# Editing an antibody against a streptococcal NAD(P)-binding protein

The target is an NAD(P)-binding domain-containing protein from Streptococcus equinus, possibly just one domain of it.

Target sequence: MANISIFGKGNMAQALKARYEEAGNTVTLIGHEADALLGEIVILAVPYPAVDDILSKYASALNGKIVVDITNPLDFNTLCQL

The binder is an antibody Fv, with VH and VL each numbered sequentially.

Starting design: VH: QVQLQQSGAELVKPGASVKLSCKASGYDFKWYYNQWVKQRPGQGLEWIGEIWPVIGEINYNQKFKGKATLTVDTSSSTAYMQLSSLTSEDSAVYYCANHPQKNSYWGQGTTLTVSS VL: DVVMTQTPLSLPVSLGDQASISCRSSQSVQLNTNSDALHWYLQKPGQSPKLLIYKASNRASGVPDRFSGSGSGTDFTLKISRVEAEDLGVYFCSQDYGVVSTFGGGTKLEIK

Folding the sequences together gives this model.
Amino acid sequence: MANISIFGKGNMAQALKARYEEAGNTVTLIGHEADALLGEIVILAVPYPAVDDILSKYASALNGKIVVDITNPLDFNTLCQL
Amino acid sequence: QVQLQQSGAELVKPGASVKLSCKASGYDFKWYYNQWVKQRPGQGLEWIGEIWPVIGEINYNQKFKGKATLTVDTSSSTAYMQLSSLTSEDSAVYYCANHPQKNSYWGQGTTLTVSS
Amino acid sequence: DVVMTQTPLSLPVSLGDQASISCRSSQSVQLNTNSDALHWYLQKPGQSPKLLIYKASNRASGVPDRFSGSGSGTDFTLKISRVEAEDLGVYFCSQDYGVVSTFGGGTKLEIK
């Protein structure tokens, strides 16, 4: 049971939300709720150039969180095993 | 103050393309979806699509794929919508909108008239 | 896509009346136990739509407390406790539950 934040609301974000909610997690999509509190796991389903912008804006809020970049195969495999 | 200023009315011929603009001010433009909505008289509101500038995510209503192309220029805080292969069915008022700060802000609308 | 059905299409009222507008979605738009992706707008003649209610029951900033929203899942209601002249126009519900947002067909609130 974890609080998961996903950046985006498109098809991939919706599919991940559905999968993790079915497993009993709470999922928030960050795109409509840009000011929302971040969960303990933060999934970056974003193009590589946007990663720096997100890390800059959320630097303080990301302290102590698990950050997963789904374009990174190692991060994605880890998240799938959770 | 949040403000969305849309480009002026357009009168164009069938088969042409047009690019409508929506200039934002009063909030951090790249962190909120910019949405586009079509309104024909008597047909209500149709959501066309949205673009989230910070990540470049674009979501389209399937009805408007191939008709509408959404882009942004973050340096000028401006969103654009290009409509291609215009027909009389594209004659409408087009709104841009976004939802910063737990509210909803809409531009004044741009009237597009497609006429021979 | 989620089809939003509003009733009635036209709602004639006298000033001071209570008004009630229904919005039904073709599938649940519930996000969680206390949150639905359902919003209400008012469009006055010649104006852009303005948000009245977000997430089913929350009044947007500056919206008078005579407006209230209720419902969950697939059935939603907007109520106006005492209609004033400034409330006349077309009311739309909308959903943004999924990738594609959709609007109801609108309800025209007008003086009978």

The site spans two target loops, Gly8 to Gly10 and Gly31 to Asp35, and nearby strands and helices, including the stretch from Ala50 to Tyr58. All structures and binding outcomes here are computed, not measured. Each step edits the best design so far, called the parent sequence.

## 1. What happens with VH Y32A?

The modelled interface improves greatly with Y32A. The starting design has no dependable placement on the target, and this CDR-H1 edit gives it one. Ala32 makes no lasting target contact itself, so the tyrosine may have obstructed docking or distorted its loop. This becomes the parent sequence.

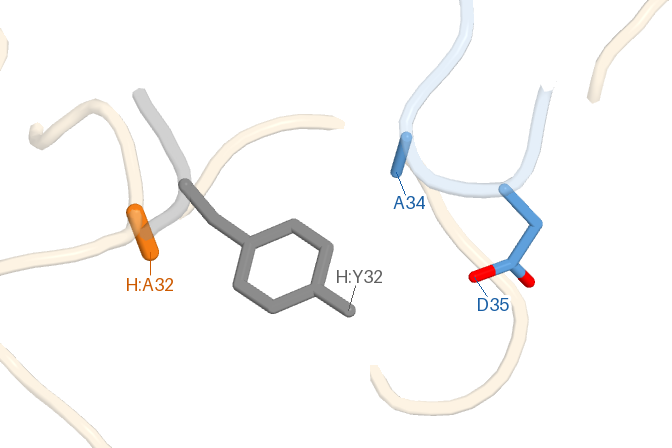
VH Y32A with target Ala34 and Asp35, showing the old side chain in gray, the new in orange and the target's residues in blue. Throughout, dashed lines are the polar contacts of just the one model drawn; the discussion ignores those that don't recur across predictions.

## 2. How does VH Y33G fare?

Y33G is predicted to diminish binding sharply. In CDR-H1, Tyr33 hydrogen-bonds to the backbone of target Lys9 and rests against Lys9 and Gly31. Glycine leaves no reliable pose, probably because it removes a ring that bridges both target loops.

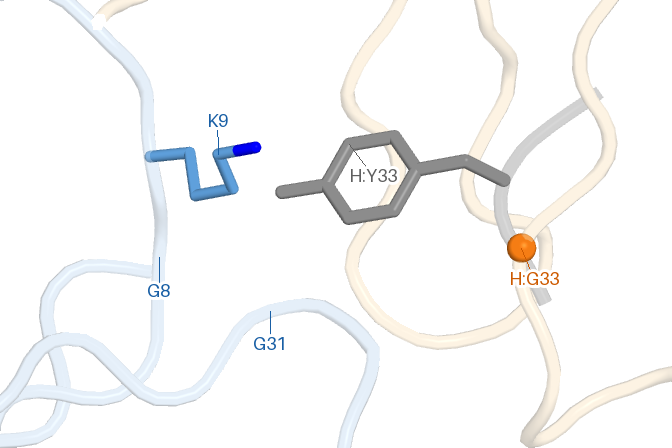
VH Y33G with target Gly8, Lys9 and Gly31.

## 3. What does VL A37Y do?

A37Y comes out far behind in the prediction. Ala37, in CDR-L1, has no consistent contact with the target, and with tyrosine the complex cannot be placed with confidence. The ring may be hard to accommodate in this parent sequence.

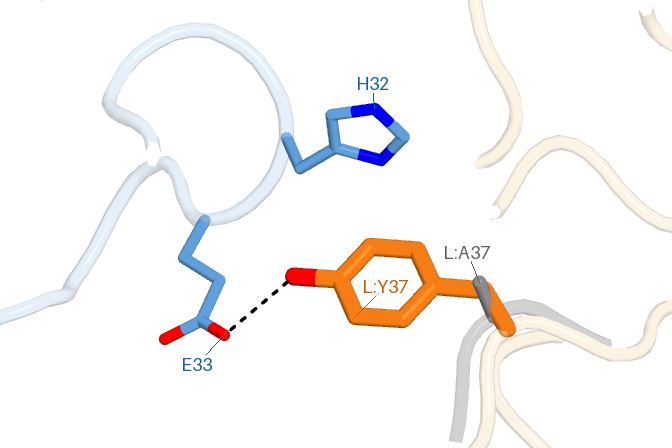
VL A37Y with target His32 and Glu33.

## 4. Does VL N32S make a difference?

Predicted binding is about the same with N32S. In CDR-L1, Asn32 grazes target Glu33, whereas serine hydrogen-bonds to the backbone of target Val27. Elsewhere, VL Thr33, Asp96 and Gly98 gain contacts while VL Lys55 and Tyr97 lose hydrogen bonds. The changes seem to cancel, and the parent sequence stays.

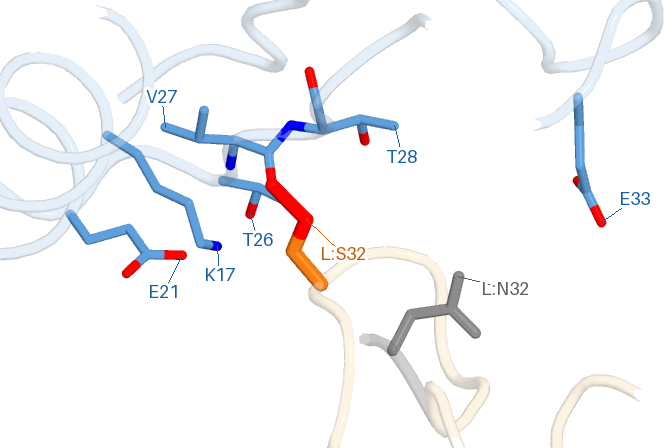
VL N32S with target residues including Glu21, Val27 and Glu33.

## 5. What about VL S35T?

S35T leaves the modelled interface essentially unchanged. Ser35 in CDR-L1 hydrogen-bonds to target Glu33, which threonine only brushes. That bond apparently counts for little, and the edit is not kept.

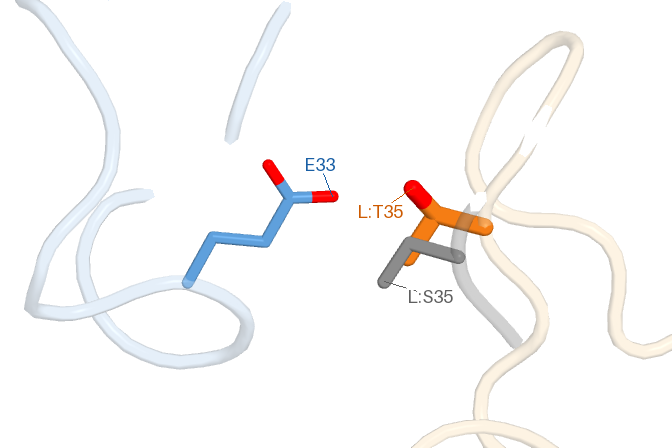
VL S35T with target Glu33.

## 6. How does VL S101K play out?

With S101K, the modelled interface deteriorates badly. Ser101 in CDR-L3 lightly touches target Lys9, and the lysine variant has no convincing pose. Repulsion between two positive side chains is a likely cause, perhaps along with crowding.

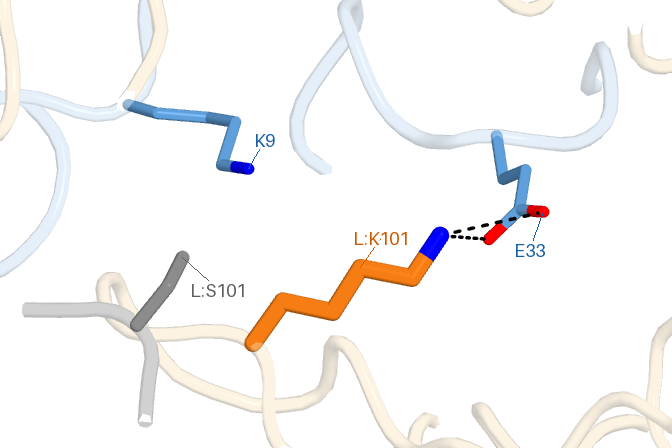
VL S101K with target Lys9 and Glu33.

## 7. What comes of VL A37Y + Y97L?

The pair comes out behind in the prediction, and the pose shifts. Tyr37 now lies against target His32 and hydrogen-bonds to Glu33. In CDR-L3, Leu97 keeps the backbone hydrogen bond that Tyr97 makes to His32 and adds packing there, but loses the bond to target Gln14.

VL Leu31 also leaves His32 and Glu33, and VL Lys55 loses its bond to the His32 backbone. The new contacts appear not to repay these losses.

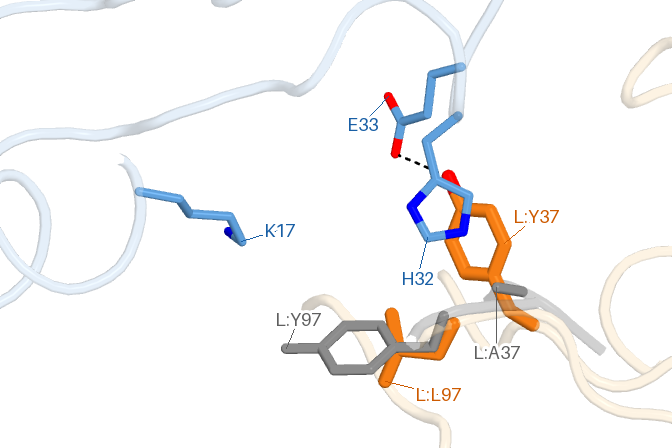
VL A37Y + Y97L with target Lys17, His32 and Glu33.

## 8. Where does VH W52Y + Q101N lead?

W52Y + Q101N is predicted to diminish binding. In CDR-H2, Trp52 covers target Phe7 and Gly8, while the smaller tyrosine covers Gly8 and Gly31. In CDR-H3, Asn101 meets target Ala34, where glutamine has no stable contact.

VH Glu50 and His99 gain packing, but VL Leu31, Lys55 and Tyr97 each lose a contact. Neither edit can be blamed alone, and the parent sequence still carries only VH Y32A.

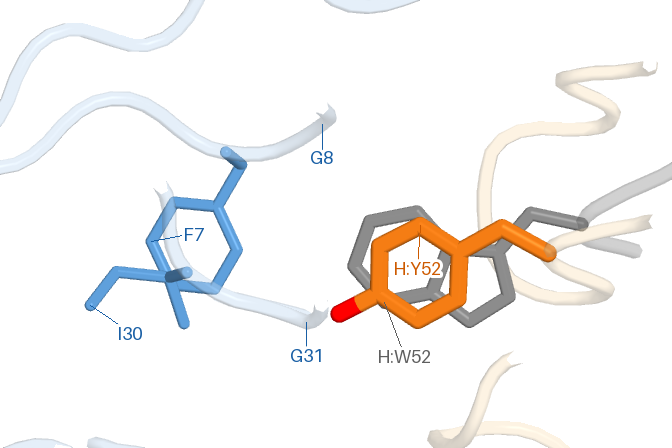
VH W52Y with target Phe7, Gly8, Ile30 and Gly31.

## 9. What is the effect of VH W52Y + VL L31D + Y97F + S101D?

Together, these four edits are predicted to boost binding. VL Asp101 forms a salt bridge with target Lys9, which serine only skims. Given the result with lysine in step 6, charge complementarity is a plausible contributor. VH Tyr52 again trades target Phe7 for Gly31, and here also hydrogen-bonds to the Ile30 backbone.

The other two edits look less helpful. VL Asp31 gives up leucine's packing on target His32 and Glu33 and sits near the like-charged Glu21. VL Phe97 loses both backbone hydrogen bonds and keeps only a faint contact with target Gln14. Among the changes elsewhere, VH Lys102 gains a salt bridge to target Asp35. No single edit can take the credit, and all four join the parent sequence.

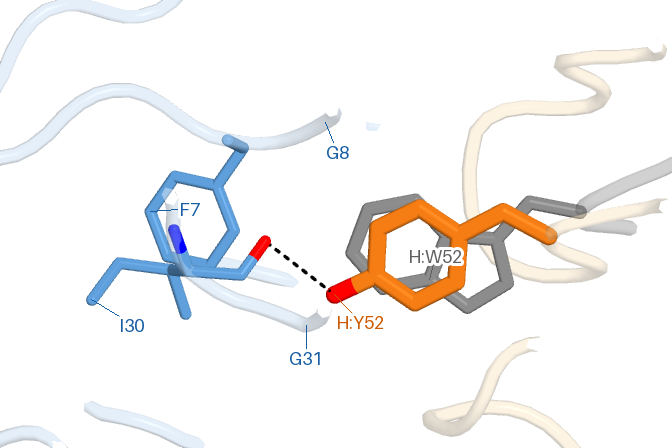
VH W52Y with target Phe7, Gly8, Ile30 and Gly31.

## 10. How does the design respond to VH I55W + E57N?

The modelled interface deteriorates severely with this CDR-H2 pair, leaving no trustworthy pose. In the parent sequence, Ile55 nestles against target Val46 and Ala50, and Glu57 hydrogen-bonds to the backbone of target Lys9 and Gly10. Tryptophan may be too large for that small hydrophobic patch, and asparagine, shorter and neutral, may not sustain the bonds.

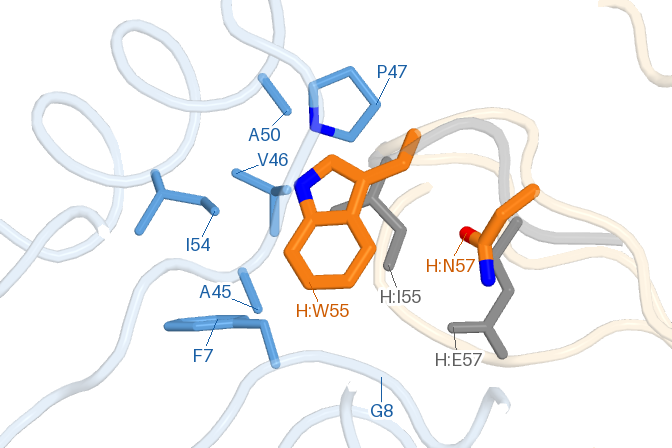
VH I55W + E57N laid onto the parent pose, with target residues including Gly8, Val46 and Ala50.

## 11. What follows from VH E57D + VL V99F?

E57D + V99F falls far behind in the prediction, with no clear placement on the target. Aspartate keeps the charge of VH Glu57 but has less reach toward the target backbone. VL Val99, in CDR-L3, fits against target Gly10, Asn11 and Gln14 while its backbone hydrogen-bonds to Lys9, so a phenyl ring might crowd it. Either edit could be responsible.

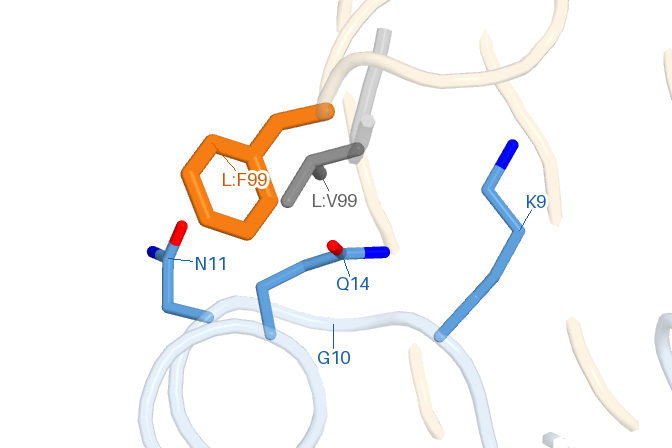
VL V99F laid onto the parent pose, with target Lys9, Gly10, Asn11 and Gln14.

## 12. What does VL F97Y + G98F change?

These CDR-L3 edits are predicted to diminish binding. Like the phenylalanine it replaces, Tyr97 only grazes the target, now at Lys17 and Glu21 as well as Gln14. Phe98 loses glycine's backbone hydrogen bond to target Lys9 and makes only glancing contacts, while VL Val99 slips off target Asn11. Glycine may let this loop approach more closely, though the edits are not tested separately.

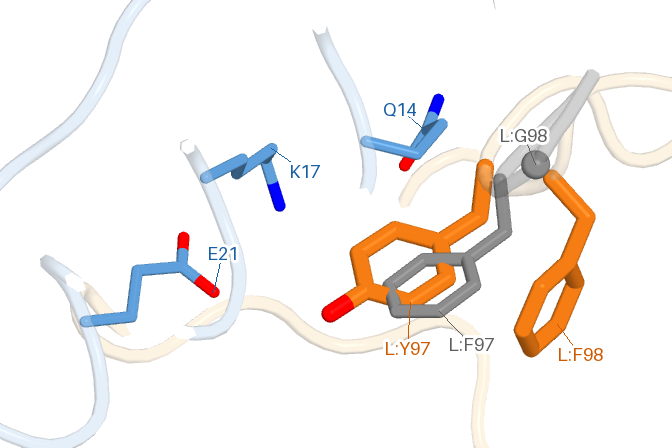
VL F97Y + G98F with target Gln14, Lys17 and Glu21.

## 13. How does VH E57Y + P100E turn out?

Predicted binding drops steeply with E57Y + P100E, and no reliable pose emerges. Tyrosine removes the carboxylate that faces the target backbone at Lys9 and Gly10. Pro100 in CDR-H3 rests on target Ala34, and glutamate there could loosen the loop or repel the nearby target Glu33 and Asp35.

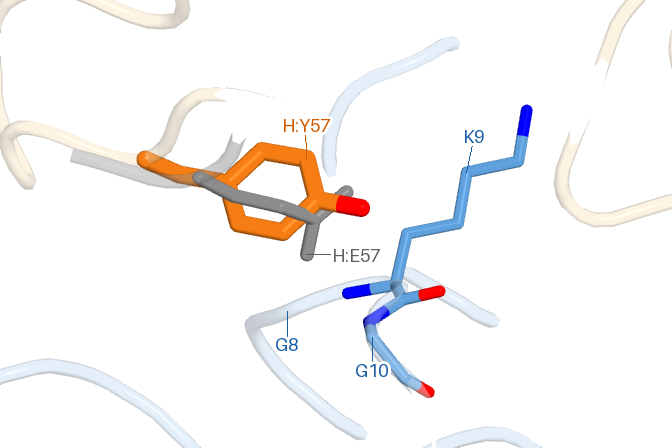
VH E57Y with target Gly8, Lys9 and Gly10.

## 14. What happens with VH G56S + VL A37Y?

G56S + A37Y comes out ahead in the prediction and becomes the parent sequence. VH position 56, in CDR-H2, makes no persistent target contact as either glycine or serine. VL Tyr37 reaches where alanine does not, packing against target His32 and Glu33 and hydrogen-bonding to Glu33. VL Asp96 gains a hydrogen bond to His32, while VH Tyr33 loses its packing there.

A37Y is in unfavorable variants in steps 3 and 7, so context seems to matter. Replacing VL Leu31, which once occupied the same target residues, may have freed room for the ring, but an indirect effect of Ser56 is also possible.

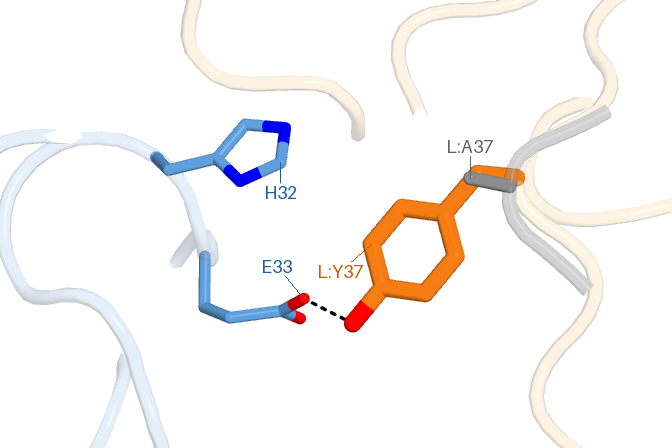
VL A37Y with target His32 and Glu33.

## 15. What is the result of VH I55L + E57Q + VL D96L + G98F?

With these four edits the modelled interface deteriorates sharply, and no dependable pose remains. VH Leu55 reshapes the side chain facing target Val46 and Ala50, and Gln57 removes the charge beside Lys9 and Gly10. VL Leu96, in CDR-L3, cannot make aspartate's side-chain hydrogen bond to target His32, and Phe98 again replaces a glycine bonded to Lys9. Their individual effects cannot be separated.

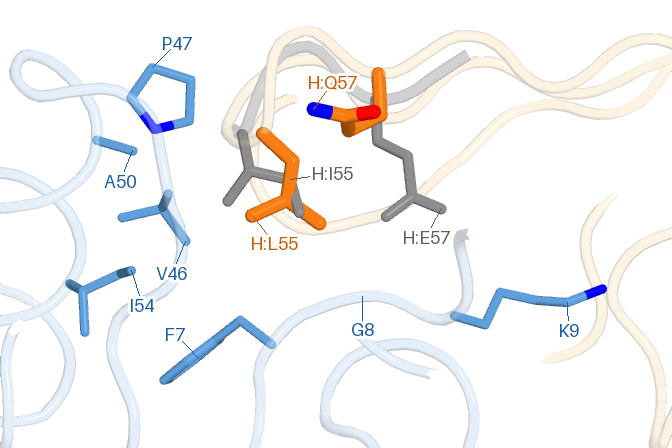
VH I55L + E57Q laid onto the parent pose, with target residues including Lys9, Val46 and Ala50.

## What this target wants from a binder

The best design comes from step 14 and carries VH Y32A + W52Y + G56S and VL L31D + A37Y + Y97F + S101D. It comes out far ahead of the start, with a confidently predicted interface.

Final design: VH: QVQLQQSGAELVKPGASVKLSCKASGYDFKWAYNQWVKQRPGQGLEWIGEIYPVISEINYNQKFKGKATLTVDTSSSTAYMQLSSLTSEDSAVYYCANHPQKNSYWGQGTTLTVSS VL: DVVMTQTPLSLPVSLGDQASISCRSSQSVQDNTNSDYLHWYLQKPGQSPKLLIYKASNRASGVPDRFSGSGSGTDFTLKISRVEAEDLGVYFCSQDFGVVDTFGGGTKLEIK

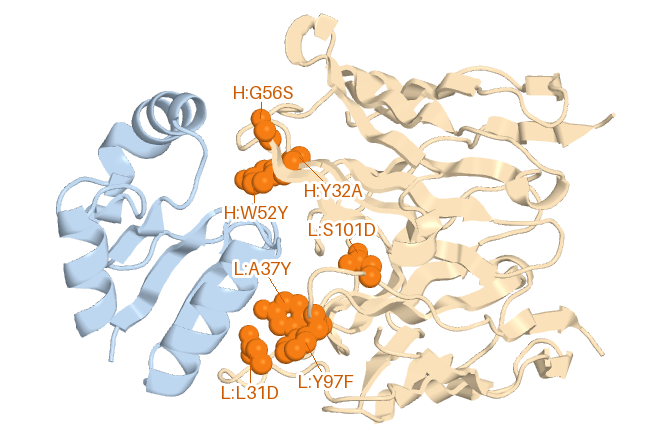
The final complex, with the target in pale blue, the binder in pale orange and the side chains that differ from the start as orange spheres.

The predictions favor surrounding target Lys9. Acidic VH Glu50 and VL Asp101 pair with its charge, aromatic VH Tyr33 packs against it, and VH Glu57 and the backbone of VL Gly98 and Val99 add hydrogen bonds. At the second loop, VL Tyr37 and Asp96 hold target His32, while basic VL Lys55 and VH Lys102 meet Glu33 and Asp35.

The helical side takes hydrophobic residues flanked by charges. VH Trp31 lies on target Phe7, Ile54 and Tyr58, and VH Ile55 on Val46 and Ala50. VH Asp28 and Lys30 pair with target Lys57 and Asp53, respectively.

The predictions favor alanine over tyrosine at VH 32, and argue against glycine at VH 33 or lysine at VL 101. Every variant that replaces VH Glu57 loses its pose, and those with phenylalanine at VL 98 or 99 fall behind, although all carry other edits too. Tyrosine at VL 37 is favored only in the right surroundings.